The target is the quercetin 2,3-dioxygenase C-terminal cupin domain-containing protein from Entomomonas.

Target sequence, possibly a single domain of the protein: MNHKQISIRGCILCIGNGVEDDTFTNPNKNVGEINHYIFPILGSGSVSNGQKSLLLEEGKLTDLTAFVGNEINYQVAKESEWVAFNSLLERTMNVQIITETPTNLYKNDLEETIFVALKGEVTINEKSLLPFKSGRLFKSNKATIILNENSILAAITFKE

Starting nanobody, numbered sequentially rather than by an antibody scheme: QVQLVESGGGLAQAGGSLRLSCAASGRTFSIDEYAWFRQPPGKEREFVAAGNWDMSDTYYADSVKGRFTISRDNAKNTVYLQMNSLKPEDTAVYYCAAAFEYGFGQPRAYDYWGQGTQVTVSS

Here is the predicted structure of the unmutated complex.
């Protein structure tokens, strides 16, 4: 079982590969609302907290807030790839998964958007993002987003 | 911490060339992007050029495309801005900036800044 953590402003990404059980504890599990998402890039799996179990589907972002507890155990398929998003700020985090080149310029009304490439290659304002590289777009700016074939982008925002 | 120190500014004639240098020191291994900005007299600071740490992916403001080139010497940990075909409109204080994540030409996205070097282009 292999996994690693990447710290991005306001968020920790946990990235994993393999078929072995893995235990991931949310460091903010005892604080109010905790935003915790998982996205299987490849393969399927499940998550449990010893009382409940939920199936995880390839290509589907899943909100794990209902699994807040002492410990969350992940069971993933052989040769799977997945990423979990954990808020470092005690704020509501939103994750949007983008799998097709948008027809319009990206913009939002929130203070900033953090872009993270999850698979393939994504170009934002003529800058290439390779997997797990990130960039920041502040309010009032716009981004042209282009996804190459089989590419996946996450757009992460925070609400007050 | 990262420190950035610009040099190479000065007076140039229109049509001439200058090369600015930005010496980077400190914990530079985590820098993903270097950029040049400039502040013309009486104007807001504006984006000029940026590139990733190995300069394999660079981008420029429209006003300088084809005239300016950003580059980097890994051995000297120094970023350059080659400025050709200079125009009076290029007169500004030029700033070197660096970021841990890609900034897309937005000043707010850059974590470290130099003190600036003056470039003056006469008619």
């Amino acid at each position: 079982m292999n996994h690693k953590q990447i710290s991005i402003r306001g968020c920790i990404l946990c990235i994993g590969n393999g078929v072995e059980d893995d235990t991931f504890t949310n460091p903010n599990k005892n604080v109010g609302e905790i935003n915790h998402y998982i996205f299987p890039i490849l393969g399927s799996g499940s998550v449990s907290n010893g009382q409940k179990s939920l199936l995880l589907e390839e290509g589907k972002l899943t909100d794990l807030t209902a699994f807040v507890g002492n410990e969350i155990n992940y069971q993933v398929a052989k040769e799977s790839e997945w990423v979990a998003f954990n808020s470092l700020l005690e704020r509501t985090m939103n994750v949007q998964i983008i799998t097709e080149t948008p027809t319009n310029l990206y913009k939002n009304d929130l203070e900033e958007t953090i872009f993270v490439a999850l698979k393939g290659e994504v170009t934002i304002n003529e800058k290439s993002l390779l997997p797990f590289k990130s960039g920041r777009l502040f309010k009032s700016n716009k981004a042209t987003i282009i996804l190459n074939e089989n590419s996946i982008l996450a757009a992460i925002t925070f609400k007050e | 911490q990262v420190q950035l120190v610009e040099s190479g500014g000065g007076l140039a004639q229109a049509g001439g060339s200058l090369r600015l240098s930005c010496a980077a020191s400190g914990r530079t291994f985590s820098i993903d992007e270097y950029a040049w900005f400039r502040q013309p007299p009486g104007k807001e600071r504006e984006f000029v050029a940026a590139g990733n740490w190995d300069m394999s992916d660079t981008y420029y403001a429209d006003s300088v495309k084809g005239r300016f080139t950003i580059s980097r010497d890994n051995a000297k940990n120094t970023v350059y801005l080659q400025m050709n075909s200079l125009k009076p409109e290029d007169t500004a204080v030029y700033y070197c900036a660096a970021a841990f994540e890609y900034g897309f030409g937005q000043p707010r996205a850059y974590d470290y800044w130099g003190q600036g070097t003056q470039v003056t282009v006469s008619s």

All structures and binding outcomes here are computed predictions, not measurements.

The first round makes two swaps in the binder, Asp57Ser + Glu101Asp, and for this variant the predicted strength of binding grows. In CDR2, serine keeps what aspartate had, lying against target Lys127 and hydrogen bonding with Lys127 and Ser128. In CDR3, the shorter Asp101 preserves the salt bridge to target Arg9, gives up contact with Arg136 and a hydrogen bond to Ser134, and settles against Gly135. Binder Tyr102 also reaches target Lys133. A shorter acid may fit this spot better, but neither swap is tested alone. Both carry forward into the template, the best design so far.

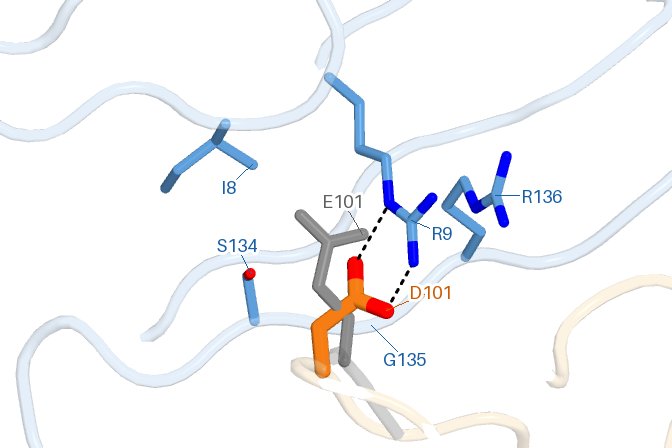
Glu101Asp near target Arg9, Ser134, Gly135 and Arg136, with the old side chain gray, the new one orange and the target's residues blue. Here and below, any dashes link polar atoms that lie close in one sampled model; the text goes by what most predictions agree on, which may be fewer bonds.

Next is Asn52Phe vs. the template, and the predicted advantage in binding goes to the template. This CDR2 asparagine only grazes target Lys127, whereas phenylalanine rests against Lys133. Meanwhile, binder Ser57 loses its packing against target Lys127 and its hydrogen bond to Ser128. The bulky ring may gain its contact at the expense of the rest of the loop.

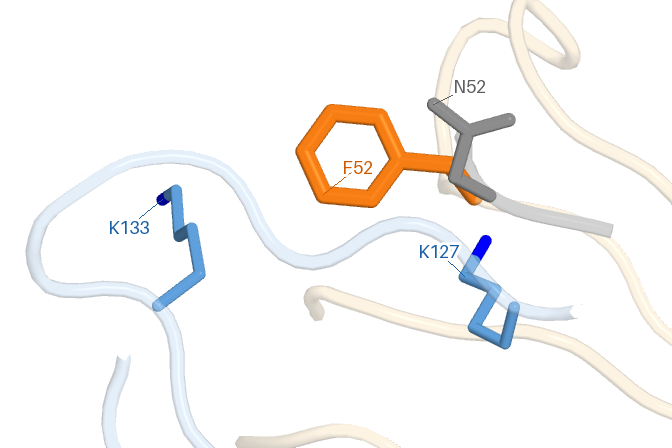
Asn52Phe with target Lys127 and Lys133.

Following Tyr102Gly + Phe104Lys, the complex shows severely impaired predicted binding. In the template's CDR3, Tyr102 lies against target Lys127, Leu129 and Lys133 and pairs its backbone with Ser134 and Arg136, while Phe104 nestles among Ile124, Lys127, Leu129, Gly135 and Arg136. The variant cannot be placed reliably on the target. Glycine could loosen the loop, and lysine brings charge to a partly hydrophobic site, but the two effects cannot be separated.

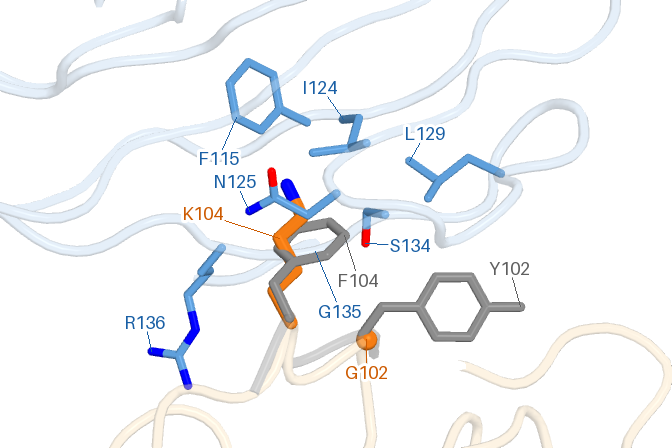
Tyr102Gly + Phe104Lys laid onto the template's pose, near target Ile124, Leu129, Gly135 and Arg136.

For the Phe100Tyr variant, the predicted strength of binding stays about the same. Phenylalanine at this CDR3 position leans on target Arg9, and tyrosine only brushes it. Binder Ser57 loses the same contacts as with Asn52Phe, so that loss alone probably does not explain the earlier decline. The template keeps Phe100.

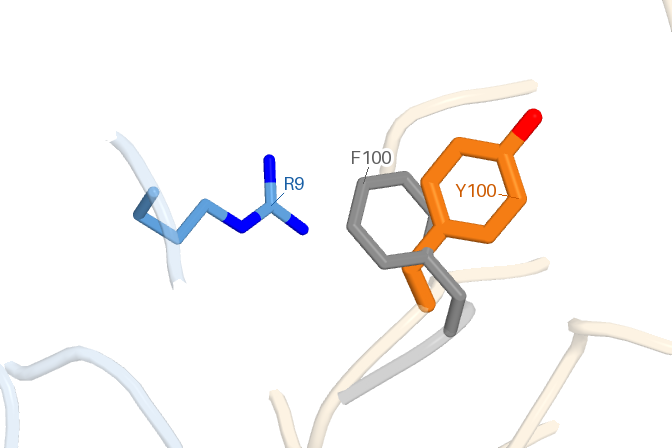
Phe100Tyr beside target Arg9.

Arg108Lys vs. the template is roughly a tie in predicted binding. In CDR3, lysine reproduces both the salt bridge to target Glu111 and the packing against Phe138, although binder Ser57 drops its hydrogen bond to target Ser128. Either long, positive side chain seems able to do this job. Arg108 stays.

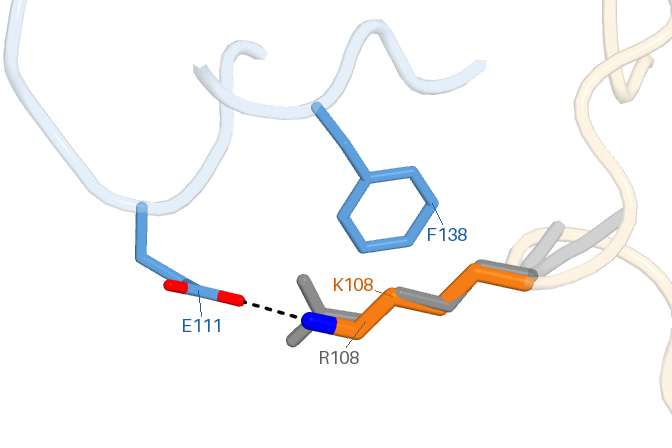
Arg108Lys with target Glu111 and Phe138.

Following Tyr102Lys, modelled binding is greatly impaired. The tyrosine sits against target Lys127, Leu129 and Lys133, and with lysine in its place no dependable binding arrangement emerges. Repulsion from the target's lysines is a plausible cause. The template is unchanged.

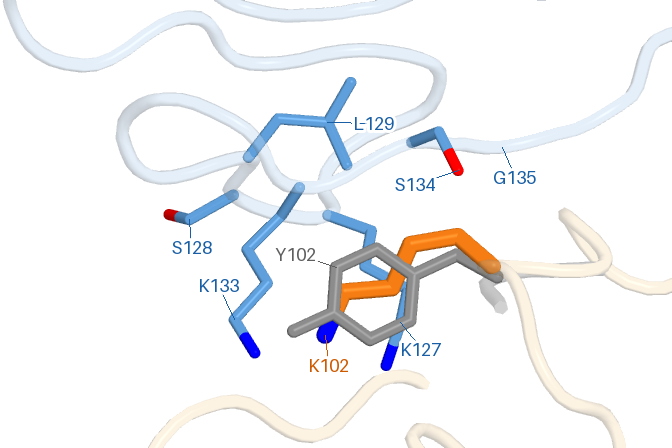
Tyr102Lys near target Lys127, Leu129 and Lys133.

For the Asp101Gly variant, the expected strength of binding shrinks. The salt bridge to target Arg9 and the contact with Gly135 disappear, leaving glycine only faintly in touch with Ser134. Binder Phe100 gains a backbone hydrogen bond to target Arg9, but the binder also loses the Ser57 bond to target Ser128, the Tyr102 contact with target Lys133, and a salt bridge from framework Lys65 to target Glu126. The acid appears to steady more than its own corner of the interface, and it stays.

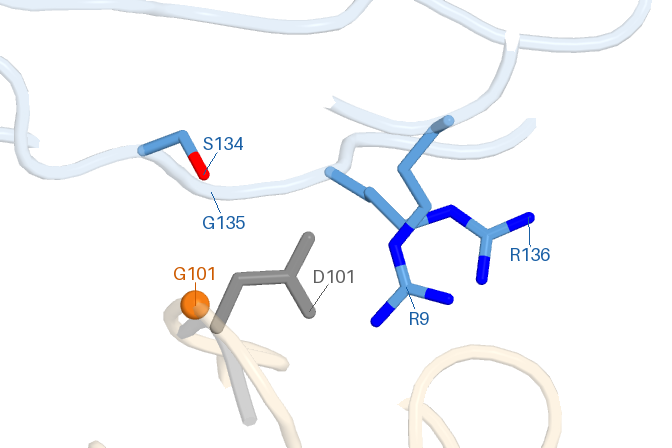
Asp101Gly with target Arg9, Ser134, Gly135 and Arg136.

In Asp101Asn + Tyr102Phe vs. the template, the template has a large predicted advantage. Both swaps look conservative, yet the variant has no trustworthy placement. Asparagine removes the charge that pairs with target Arg9, and phenylalanine removes the hydroxyl from the ring lying by target Lys127 and Lys133. Either loss, or both, could be responsible.

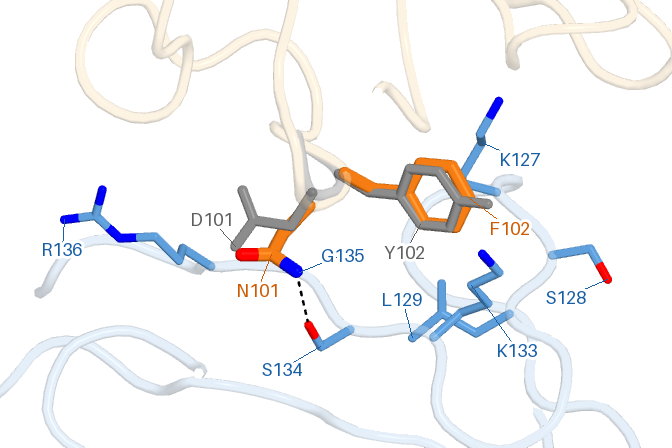
Asp101Asn + Tyr102Phe near target Lys127, Leu129, Lys133, Ser134 and Arg136.

Following Ser57Ala + Arg108Val, the complex is predicted to bind far more weakly. Its geometry is too uncertain for new contacts to be read. Alanine lacks the hydroxyl that could bond to the backbone of target Ser128, while valine cannot form a salt bridge with Glu111 and has less reach toward Phe138. Losing the charge is a reasonable suspect, but this round does not isolate it.

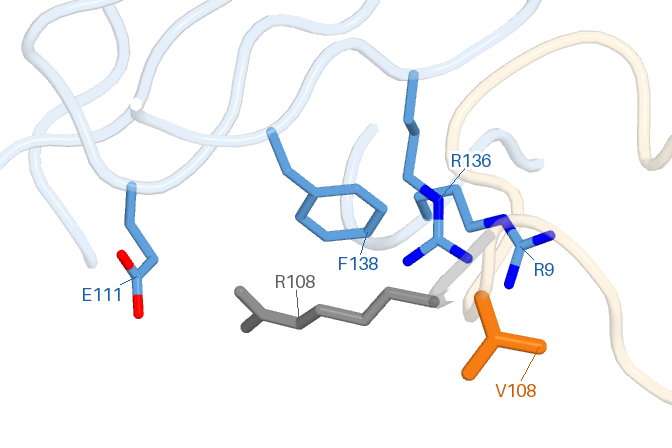
Arg108Val laid onto the template's pose, near target Glu111 and Phe138.

For the Phe104Ile variant, predicted binding strength falls sharply. The ring's contacts around target Ile124, Gly135 and Arg136 give way to an unresolved interface. Isoleucine is hydrophobic too, so hydrophobicity alone seems insufficient. A side chain that branches next to the backbone may be a poor substitute for a flat ring, and the template keeps Phe104.

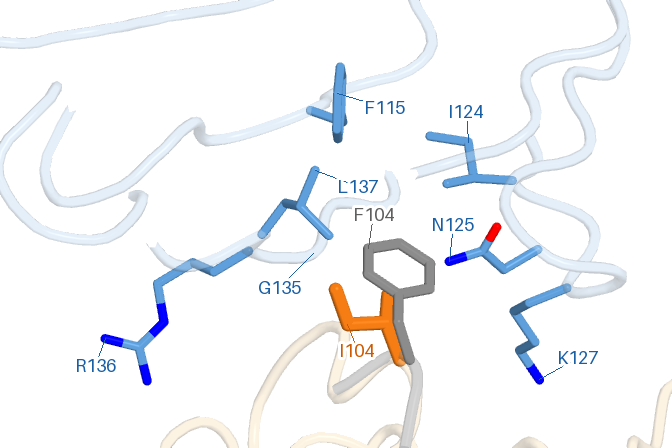
Phe104Ile laid onto the template's pose, among target Phe115, Ile124, Lys127, Gly135 and Arg136.

Asp101Tyr + Gly103Gln vs. the template comes out strongly in the template's favor for predicted binding. Tyrosine removes the acid facing target Arg9, and glutamine adds a side chain where CDR3 glycine just skims target Arg136. No convincing complex is modelled. Lost charge and crowding along the target strand are both possible explanations.

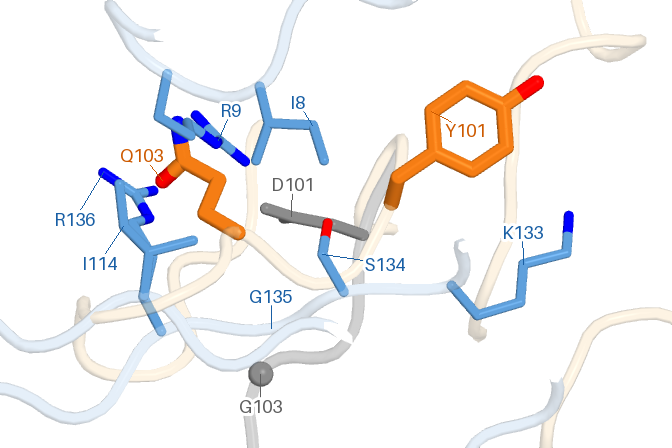
Asp101Tyr + Gly103Gln laid onto the template's pose, near target Arg9, Ser134, Gly135 and Arg136.

Following Gln106Glu + Arg108Glu, computed binding is heavily impaired. In CDR3, Gln106 hydrogen bonds to the backbone of target Arg136 and Phe138 and to Asn141, and lies against Leu137. Glutamate lacks the amide's hydrogen bond donor, and at position 108 it would face target Glu111 with a like charge. Either could explain why the variant finds no reliable position. Neither swap is kept.

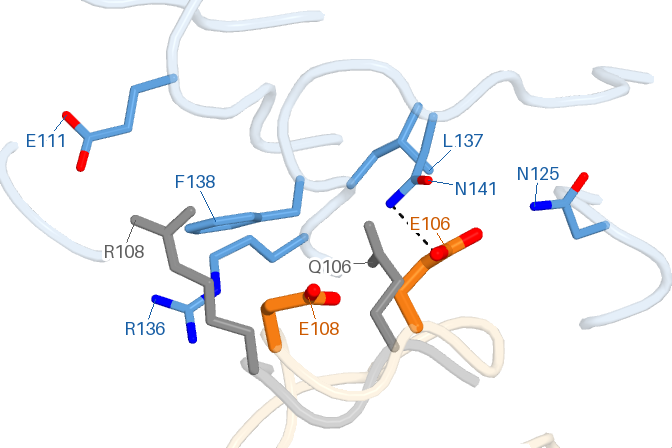
Gln106Glu + Arg108Glu near target Glu111, Arg136, Phe138 and Asn141.

For the Tyr102Trp variant, the predicted strength of binding drops steeply. Where tyrosine fits against target Lys127, Leu129 and Lys133, tryptophan yields no credible arrangement. Its larger ring system may disturb the backbone pairing with target Ser134 and Arg136, so the template stays as it is.

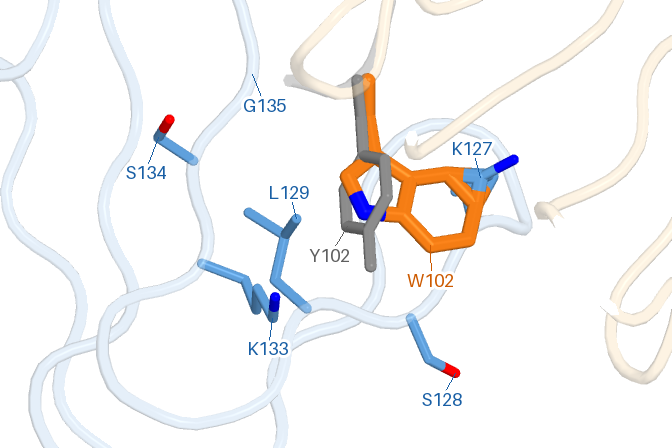
Tyr102Trp near target Lys127, Leu129, Lys133 and Ser134.

With Tyr102Ser vs. the template, the predicted advantage goes to the variant. Serine gives up contact with target Leu129 and Lys133, but still touches Lys127, keeps the backbone pairing with Ser134 and Arg136, and adds a hydrogen bond to the backbone of Ser134. Binder Asp101 also gains a hydrogen bond to target Ser134, while binder Ser57 loses its backbone bond to target Lys127. Hydrogen bonding to the strand seems to matter more here than bulk. Tyrosine and serine share a hydroxyl that the other residues tried here lack, though glycine and phenylalanine appear only in paired swaps. Ser102 joins the template.

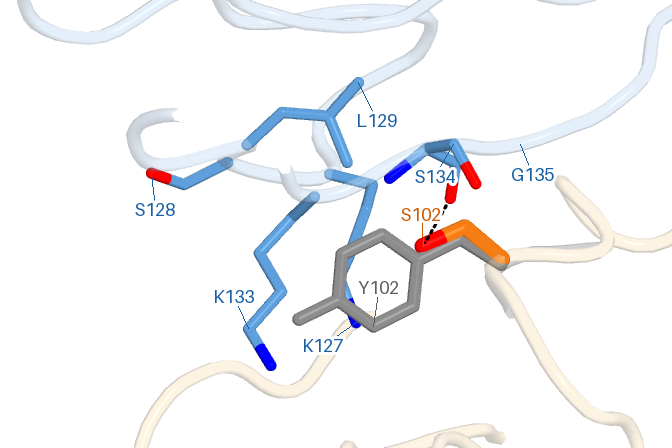
Tyr102Ser with target Lys127, Leu129, Lys133 and Ser134.

Following Phe104Leu, the complex shows impaired predicted binding. Leucine holds on to target Ile124 and Lys127 and picks up Leu137, but leaves Gly135 and Arg136. Elsewhere, binder Phe100 and Gln106 lose their packing against target Arg9 and Asn141 respectively, and binder Arg108 loses its salt bridge to target Glu111. The ring may help seat the whole of CDR3, and it is retained.

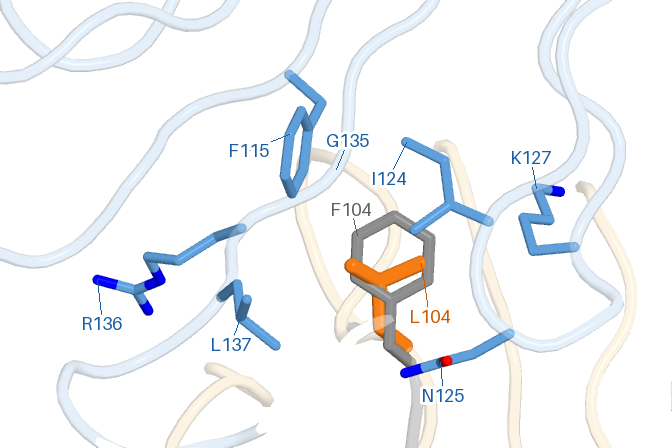
Phe104Leu among target Ile124, Lys127, Gly135, Arg136 and Leu137.

For the Phe104Tyr variant, expected binding strength shrinks a great deal. The ring still meets target Ile124, Gly135 and Arg136, but no longer Lys127. Binder Gln106 gains packing against target Phe138, while binder Phe100 and Ser102 slip away from target Arg9 and Lys127, and the Arg108 salt bridge to target Glu111 breaks. The site may have no room or partner for a hydroxyl, although the contacts do not fully explain so large a drop. Phe104 stays.

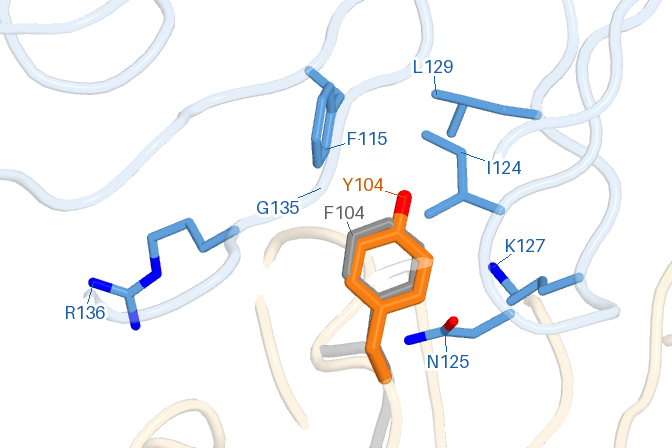
Phe104Tyr among target Phe115, Ile124, Lys127, Gly135 and Arg136.

Gln106Glu + Arg108Glu returns, now vs. the Ser102 template, and the predicted advantage lies heavily with the template. This time the contacts can be read. Glu106 keeps its hold on target Asn141 but loses Leu137 and the hydrogen bonds to the backbone of Arg136 and Phe138. Glu108 still lies against target Phe138, without the salt bridge to Glu111. A new contact between binder Phe104 and target Phe115 apparently cannot compensate, and the blame again cannot be divided between the swaps.

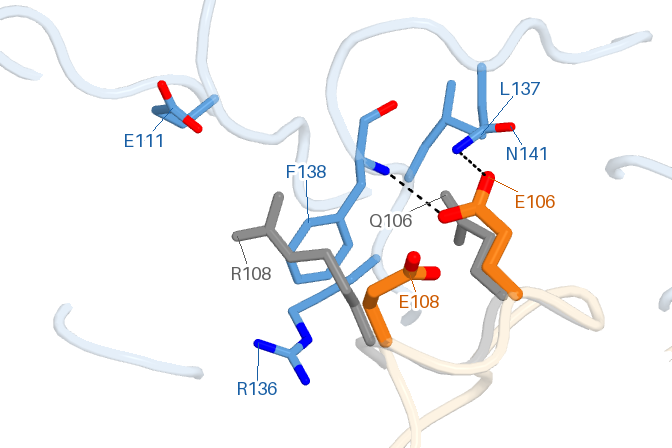
Gln106Glu + Arg108Glu with target Glu111, Arg136, Leu137, Phe138 and Asn141.

The best design overall carries Asp57Ser + Glu101Asp + Tyr102Ser. It is predicted to bind far better than the starting nanobody, with moderate confidence in the modelled interface.

Final sequence: QVQLVESGGGLAQAGGSLRLSCAASGRTFSIDEYAWFRQPPGKEREFVAAGNWDMSSTYYADSVKGRFTISRDNAKNTVYLQMNSLKPEDTAVYYCAAAFDSGFGQPRAYDYWGQGTQVTVSS

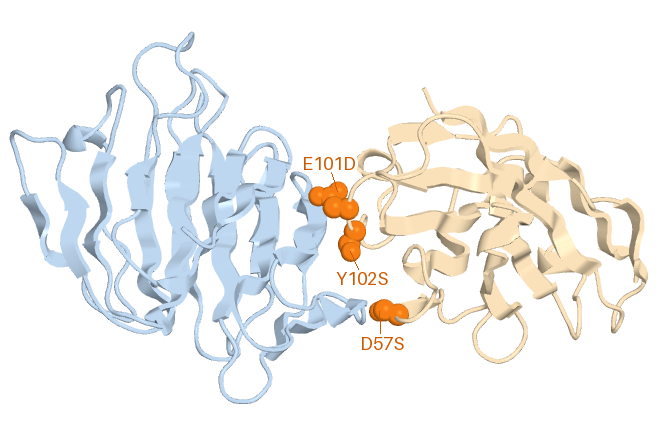
The whole final complex, with the target pale blue, the binder pale orange and the side chains that differ from the start as orange spheres.

The predictions favor a binder whose CDR3 runs along the target strand from Ser134 to Phe138. They favor an acid at binder position 101 facing target Arg9, a small hydroxyl-bearing serine at 102 bonding to the strand's backbone, and phenylalanine at 104 against target Ile124, Lys127, Gly135 and Arg136. Farther along, they support glutamine at 106 for hydrogen bonds to the target backbone and arginine or lysine at 108 opposite target Glu111, though the evidence for needing these comes from paired swaps. Around this core, binder Ser57 and Tyr59 rest against target Lys127, and binder Asp32, Glu33, Lys65 and Asp111 form salt bridges with target Lys133, Lys127, Glu126 and Arg9 respectively. Of these supporting positions, only 57 is varied.

The predictions disfavor phenylalanine at binder position 52, loss of the acid at 101, lysine or tryptophan at 102, and glutamates at 106 and 108 together. Above all, they favor leaving Phe104 alone, since even its close chemical relatives weaken modelled binding.